# Reading a nanobody's interface with ribosomal protein uS8

Our starting design is a nanobody of 120 residues that sits across helices and loops of its target, the small ribosomal subunit protein uS8 from Pseudomonadota. Every structure and outcome here is a computational prediction, and none comes from an experiment.

Here is the target: MFNHPVSDLVAIIRNGYLAKRQTVASPVSKLRENILKILKEEGYILSYSKNNSSERVKFDIHLKYAGHNAPVLNEIEVVSKPGKRIYCNADKIPLVKNGLGMVLLSTSVGVIPDYEARAKNLGGEILLKIF

And here is the starting binder: EVQLLESGGGEVQPGGSLRLSCAASGFTFSNTEMSWYRQAPGKQREWVSVIHFRGTTLYAESVKGRFTISRDNAKNTLYLQMSSLRAEDTAVYYCAKVRQISMFSYSRYWGQGTLVTVKP

Predicted starting complex, target first:
């Protein structure tokens, strides 16, 4: 069975926000944790934590809403996929919504947001775009 | 037109502190990723720090724990609080913003720079 952690995580978060859920669950992996850490730091989610109360360890991801129950997330899109990996040089890192959104990249120093990759002059695999 | 005007440089003894300011105009400051760079004599310009418009900050390893980047969106001003200064921090410090060239490329607008000299 084929599994793409980035696509799965994106779907979990997108569907959770569409359903106005307060918490969603994700399988645990280092890649997923690296992505969630940035999403929390950038304010796209409220928080995440490991849940050991069941037979399988999972992440509980707490979604973030503004006033009148409005999701803070407008868009999230997988870019690099198993059948079509997308890479870029540091000078070709796209801006999402003229810089109001964010690109996450997998680089030689780890999973980092676009503004960090630009500052450090690092290219890599474009994992996802978010606004 | 985009303007970035650095100030606050000067001479300081090792272990001292300075606060640099960058007055910005000609763009929507509150939505803009802002950064500090520096260039020591005879060296290439190097990244020092960046602050995302949502508030997240990052630092070059050489300055982490000693420098603090911040912004005041009401005053359109970027700051760099420098402490525990060392001789190797002697450089011209530049304020920078990202400029989109096309869908797939960017460049930076630069200020004129402010000189920081740490006397031995």
């Amino acid at each position: 069975m084929f599994n793409h952690p980035v696509s799965d995580l994106v779907a979990i978060i997108r569907n959770g926000y569409l359903a106005k859920r307060q918490t969603v669950a994700s399988p645990v992996s280092k890649l997923r944790e690296n992505i969630l850490k940035i999403l929390k730091e950038e304010g796209y989610i409220l928080s995440y934590s490991k849940n050991n109360s069941s037979e399988r360890v999972k992440f509980d991801i707490h979604l973030k809403y503004a006033g009148h129950n409005a999701p803070v997330l407008n868009e999230i899109e997988v870019v690099s996929k198993p059948g079509k990996r997308i890479y870029c040089n540091a000078d070709k890192i796209p801006l999402v919504k003229n810089g109001l959104g964010m690109v996450l990249l997998s680089t030689s120093v780890g999973v980092i947001p676009d503004y960090e990759a630009r500052a450090k002059n690092l290219g890599g695999e474009i994992l996802l775009k978010i606004f | 037109e985009v303007q970035l005007l650095e100030s606050g440089g000067g001479e300081v003894q090792p272990g001292g502190s300075l606060r640099l300011s960058c007055a910005a105009s000609g763009f929507t400051f509150s939505n803009t990723e802002m950064s500090w760079y520096r260039q020591a004599p005879g060296k290439q310009r190097e990244w020092v720090s960046v602050i995302h418009f949502r508030g997240t900050t990052l630092y070059a390893e050489s300055v982490k724990g000693r420098f603090t980047i911040s912004r005041d969106n009401a005053k359109n001003t970027l700051y760099l609080q420098m402490s525990s200064l060392r001789a190797e921090d002697t450089a011209v410090y530049y304020c920078a913003k990202v400029r989109q060239i096309s869908m797939f490329s960017y460049s930076r607008y630069w200020g004129q720079g402010t000189l920081v000299t740490v006397k031995p």

We number straight along each chain, without an antibody numbering scheme. The target's helical stretch from Y115 to K120 draws much of the contact. Binder residues E33, H52, T56 and L58 gather around its Y115, and E33 forms a salt bridge with its R118. The binder's W47 and V50 cover target A119.

Elsewhere, binder N31 and F53 rest on target L100, and binder R54 hydrogen-bonds to target Y44. From CDR3, V98 and Q100 meet target L95, while Y106 lies against target D91 and R118 and hydrogen-bonds to the backbone of A90.

Each trial edits the best design so far, which we call the template.

## Around the target's L100

We begin with F53K and T56V in CDR2. This variant, set against the template, is a far weaker predicted binder. The phenyl ring on target L100 becomes a flexible, charged chain, and the threonine beside target Y115 loses its hydroxyl. The variant cannot be placed reliably on the target, and we cannot say which edit is responsible.

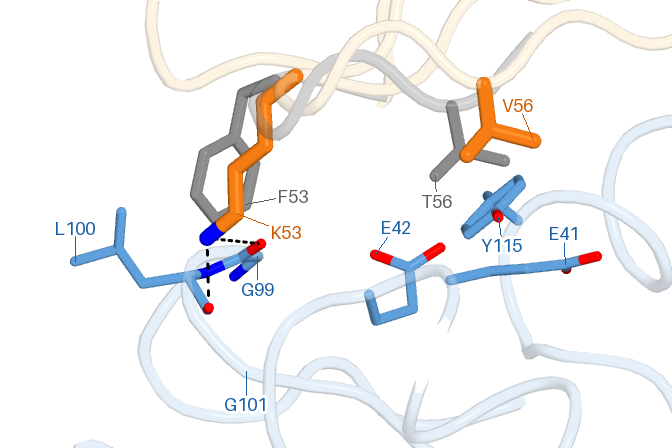
F53K and T56V near target E42, L100 and Y115, with old side chains in gray, new ones in orange and target residues in blue. Throughout, dashed lines are the polar contacts of just the one model drawn; the description keeps to bonds found in a majority of the models.

Next come N31V, E33M and Q100A. In silico, affinity declines sharply relative to the template, and no dependable pose emerges. The original residues touch target L100, Y115 and L95, respectively. Methionine also cannot keep the salt bridge to target R118, a plausible cost, though mixed here with the other edits.

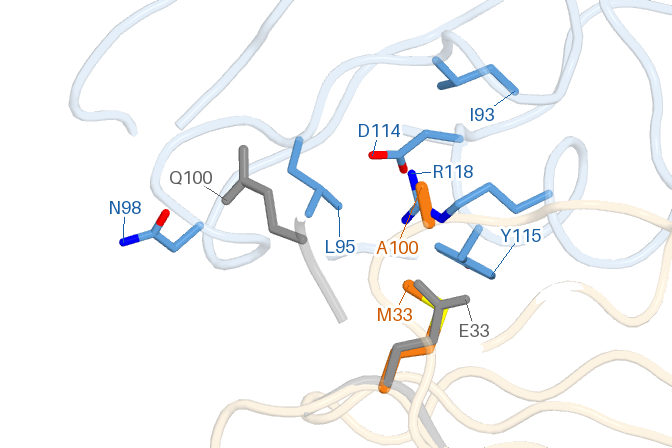
Q100A and E33M, overlaid on the template's pose, near target L95, Y115 and R118.

If we make F53S, Q100R and Y106G, the binder is expected to bind much worse. Two aromatic rings disappear, one from target L100 and one from target D91 and R118. Lost packing is a reasonable guess, but we have no trustworthy new contacts to check it against.

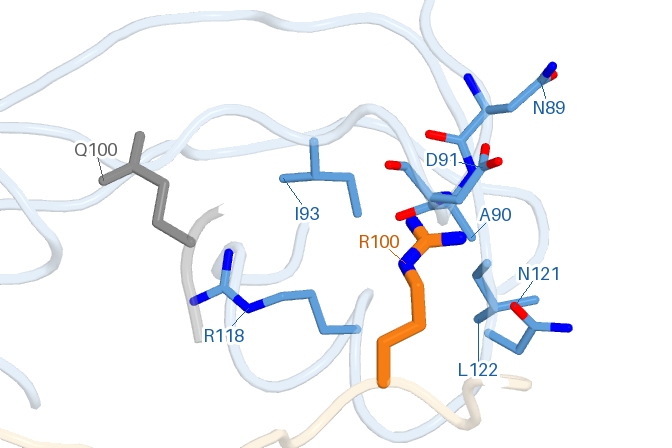
Q100R, overlaid on the template's pose, near target D91, I93 and R118.

For F53Y with F104L, predicted affinity falls steeply. One edit adds a hydroxyl to the ring on target L100, and the other shrinks a CDR3 residue that only grazes target K92. The pose becomes uncertain, and the old contacts do not explain so large a loss.

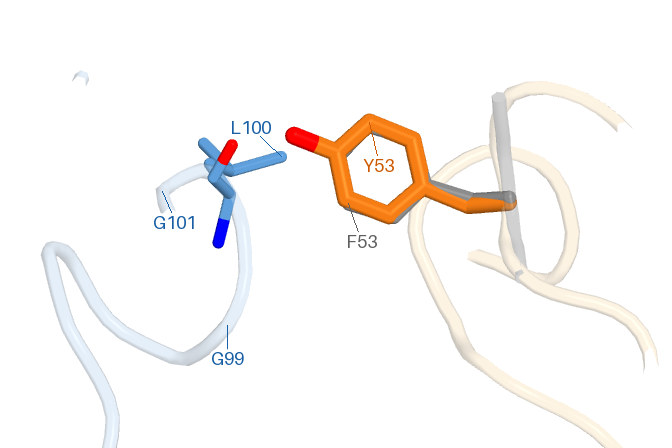
F53Y, overlaid on the template's pose, beside target G99, L100 and G101.

## The helix face at target Y115 and A119

The variant with E33W and H52M, set against the template, is modelled as a much weaker binder, with no settled position on the target. Both original residues lean on target Y115. Tryptophan removes the charge that pairs with target R118, and its bulk may crowd the helix.

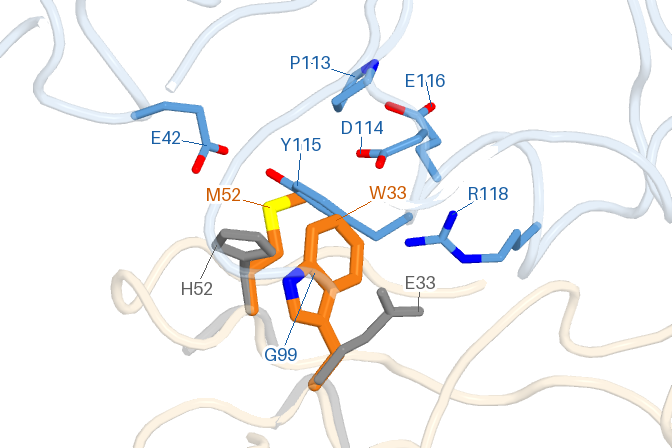
H52M and E33W, overlaid on the template's pose, near target E42, Y115 and R118.

Now take V50E alone. Computed affinity drops far below the template's. This CDR2 valine lies against the methyl group of target A119, a natural nonpolar pairing. We get no reliable pose for glutamate, but it would probably pay heavily to shed water there.

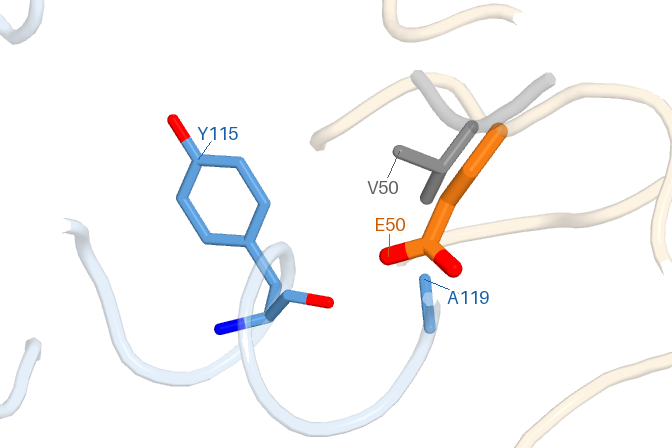
V50E beside target Y115 and A119.

## CDR3 beside target D91 and K92

If we make F104D, the binder is predicted to bind better, and we carry this edit forward. Phenylalanine only brushes target K92, and aspartate brushes both D91 and K92. A small, charged residue may suit this polar edge near a lysine, but no salt bridge appears, so that remains an inference.

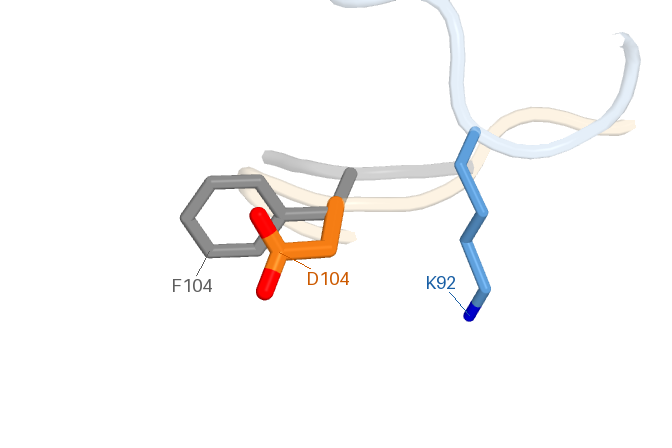
F104D beside target K92.

For S105L, one position along, modelled affinity falls far below that of the new template. Serine makes only glancing contact with target D91 and K92, and the leucine variant finds no convincing pose. Perhaps a larger, greasy side chain fits poorly beside those charges, or alters the loop's shape.

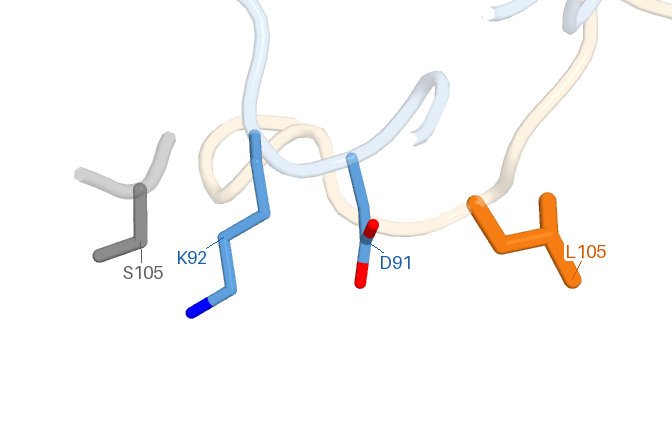
S105L, overlaid on the template's pose, beside target D91 and K92.

## Around target Y115, R118 and L95

The E33G variant, set against the template, is a far weaker binder by prediction, and its placement is unresolved. Here we see this CDR1 position in isolation. Glycine can neither pack against target Y115 nor pair with R118, and it may loosen the backbone too. This suggests that the glutamate is an important anchor.

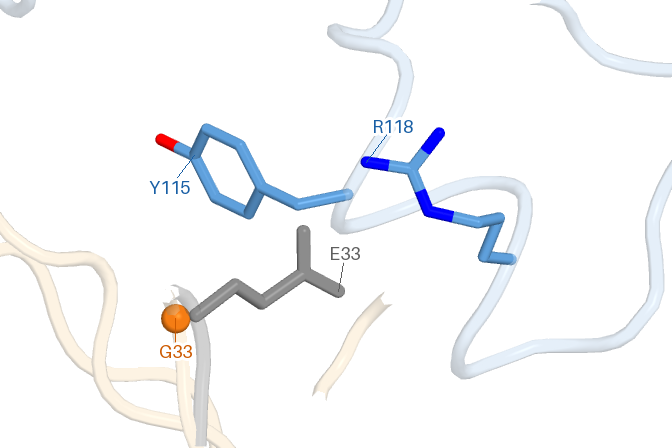
E33G, overlaid on the template's pose, near target Y115 and R118.

With H52L and Q100L, affinity in silico declines steeply. The binder's histidine touches target Y115, and its glutamine touches target L95. Leucine might seem a good partner for both, yet no credible pose results. Matching hydrophobic side chains is apparently not enough, though either edit could be the cause.

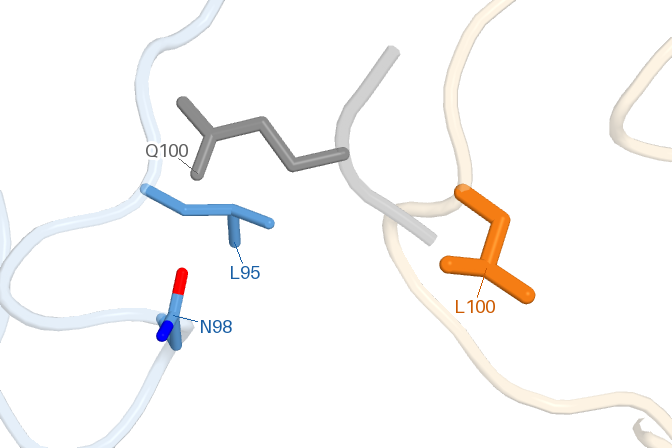
Binder edit Q100L, overlaid on the template's pose, near target L95 and N98.

If we combine H52G, R99W and Y106D, the binder is expected to bind far worse. We remove a side chain from target Y115, put a bulky ring where arginine skims target L95, and replace the tyrosine on target D91 and R118 with an acid. Repulsion from D91 is possible, but without a firm pose we cannot tell.

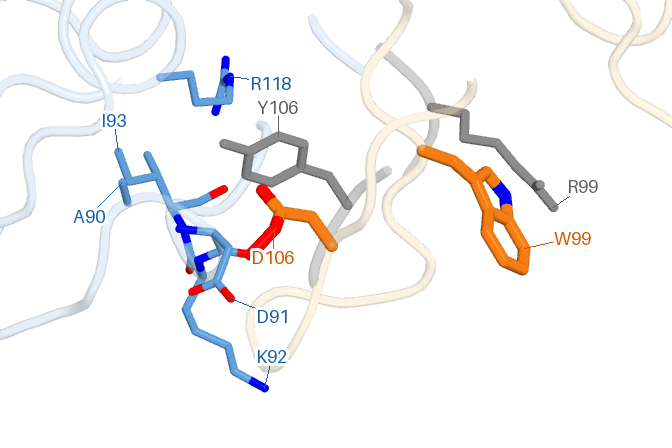
Y106D and R99W near target A90, D91, K92 and R118.

For H52S with L58V, predicted affinity rises, and both edits join the template. Serine still contacts target Y115, while valine keeps target E116 and lets go of Y115. Binder R54 gains packing against target E42, and binder W47 and V50 recover their starting contacts with target K120 and A119. Smaller side chains may let CDR2 settle more snugly, although neither edit is tested alone.

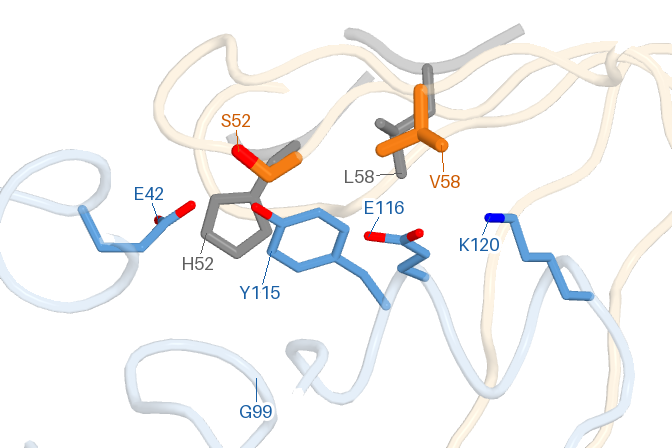
L58V and H52S near target E42, Y115, E116 and K120.

The variant carrying E33W, V58E and Y106A, set against this template, is a much weaker predicted binder and has no well-defined pose. It gives up both the salt bridge and the tyrosine packing at target R118. It also puts an acid where valine meets target E116. Any of these could hurt.

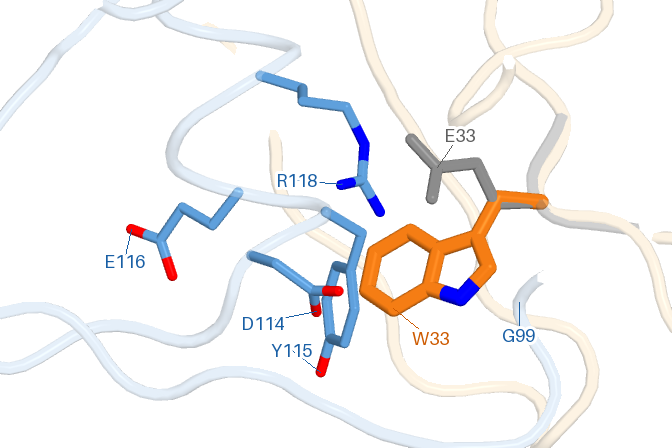
E33W, overlaid on the template's pose, near target Y115, E116 and R118.

## The target loop from L95 to L100

Now consider S35T, F53Q and Q100F. In silico, affinity improves over the template, so we keep all three. Binder T35 lightly touches target A119, where serine has no steady contact. Binder Q53 trades packing on target L100 for a hydrogen bond to the backbone of target G99. The binder's new F100 spans target L95 and R118, offering both a broad, flat surface.

The neighbours adjust as well. Binder Y37 and R54 gain hydrogen bonds to the target backbone at A119 and L100, respectively. Binder V98 shifts from target L95 to R118, binder N31 leaves target L100, and R54 loses its bond to the backbone of target E42. The credit belongs to the combination.

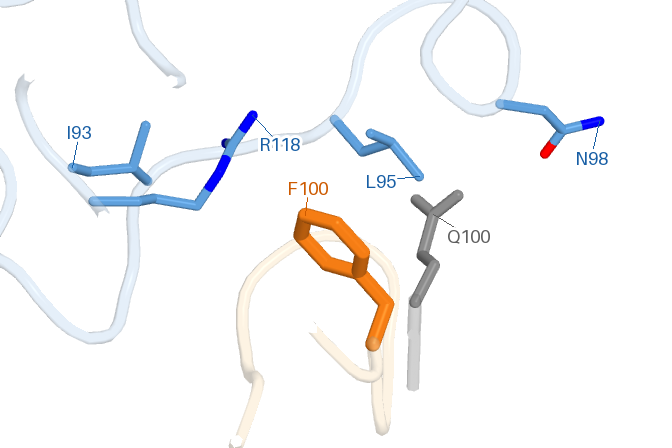
Q100F near target I93, L95, N98 and R118.

If we then make Q53R, the binder is predicted to bind better, and the edit stays. In place of glutamine's bond to target G99, arginine hydrogen-bonds to the backbone of target L100 and packs against that residue. Its long chain and polar tip seem to serve both purposes.

Binder R54 gives up its own bond to L100 and a salt bridge with target E42, and bonds to the E42 backbone instead. Binder S52 gains a hydrogen bond to E42, and binder T56 now rests on target E41, so the benefit may be spread across CDR2.

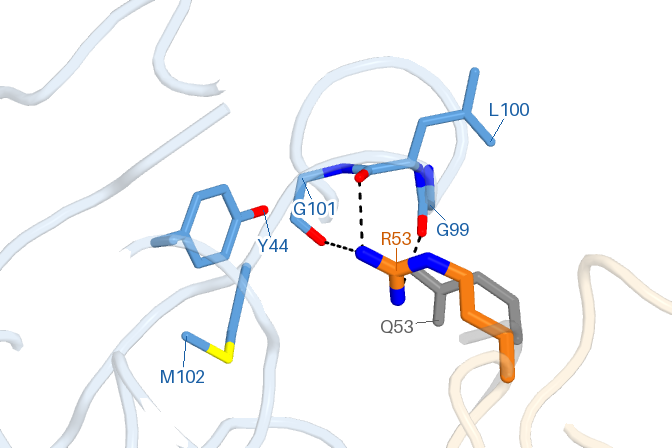
Q53R near target Y44, G99, L100 and G101.

## The interface as a whole

The best design overall carries S35T, H52S, F53R, L58V, Q100F and F104D. It is predicted to bind far better than the start, and its interface is modelled with confidence.

Here is its sequence: EVQLLESGGGEVQPGGSLRLSCAASGFTFSNTEMTWYRQAPGKQREWVSVISRRGTTVYAESVKGRFTISRDNAKNTLYLQMSSLRAEDTAVYYCAKVRFISMDSYSRYWGQGTLVTVKP

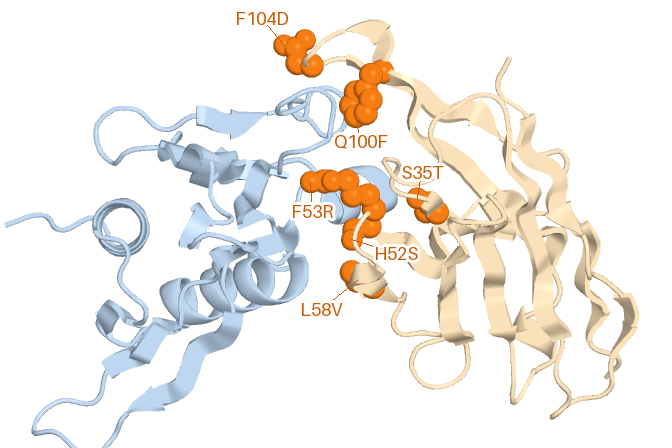
The whole final complex, with the target in pale blue, the binder in pale orange and side chains that differ from the start as orange spheres.

So what does this target want? At its Y115 and R118, the predictions favor glutamate at binder position 33. They also favor designs with aromatic F100 and Y106 against that arginine, though those positions change only alongside others. Over target A119, they favor a nonpolar residue such as binder V50, next to W47.

In CDR2, they favor arginine over glutamine at 53, where it both packs and hydrogen-bonds at target L100. They favor compact S52 and V58 as a pair, with binder R54 and T56 supplying hydrogen bonds around target E41, E42 and Y44. Beside target D91 and K92, they favor small polar residues, binder D104 and S105.

The clearest things to avoid, by these predictions, are stripping the binder's side chain at 33, putting an acid at 50, and placing a bulky hydrophobic residue at 105.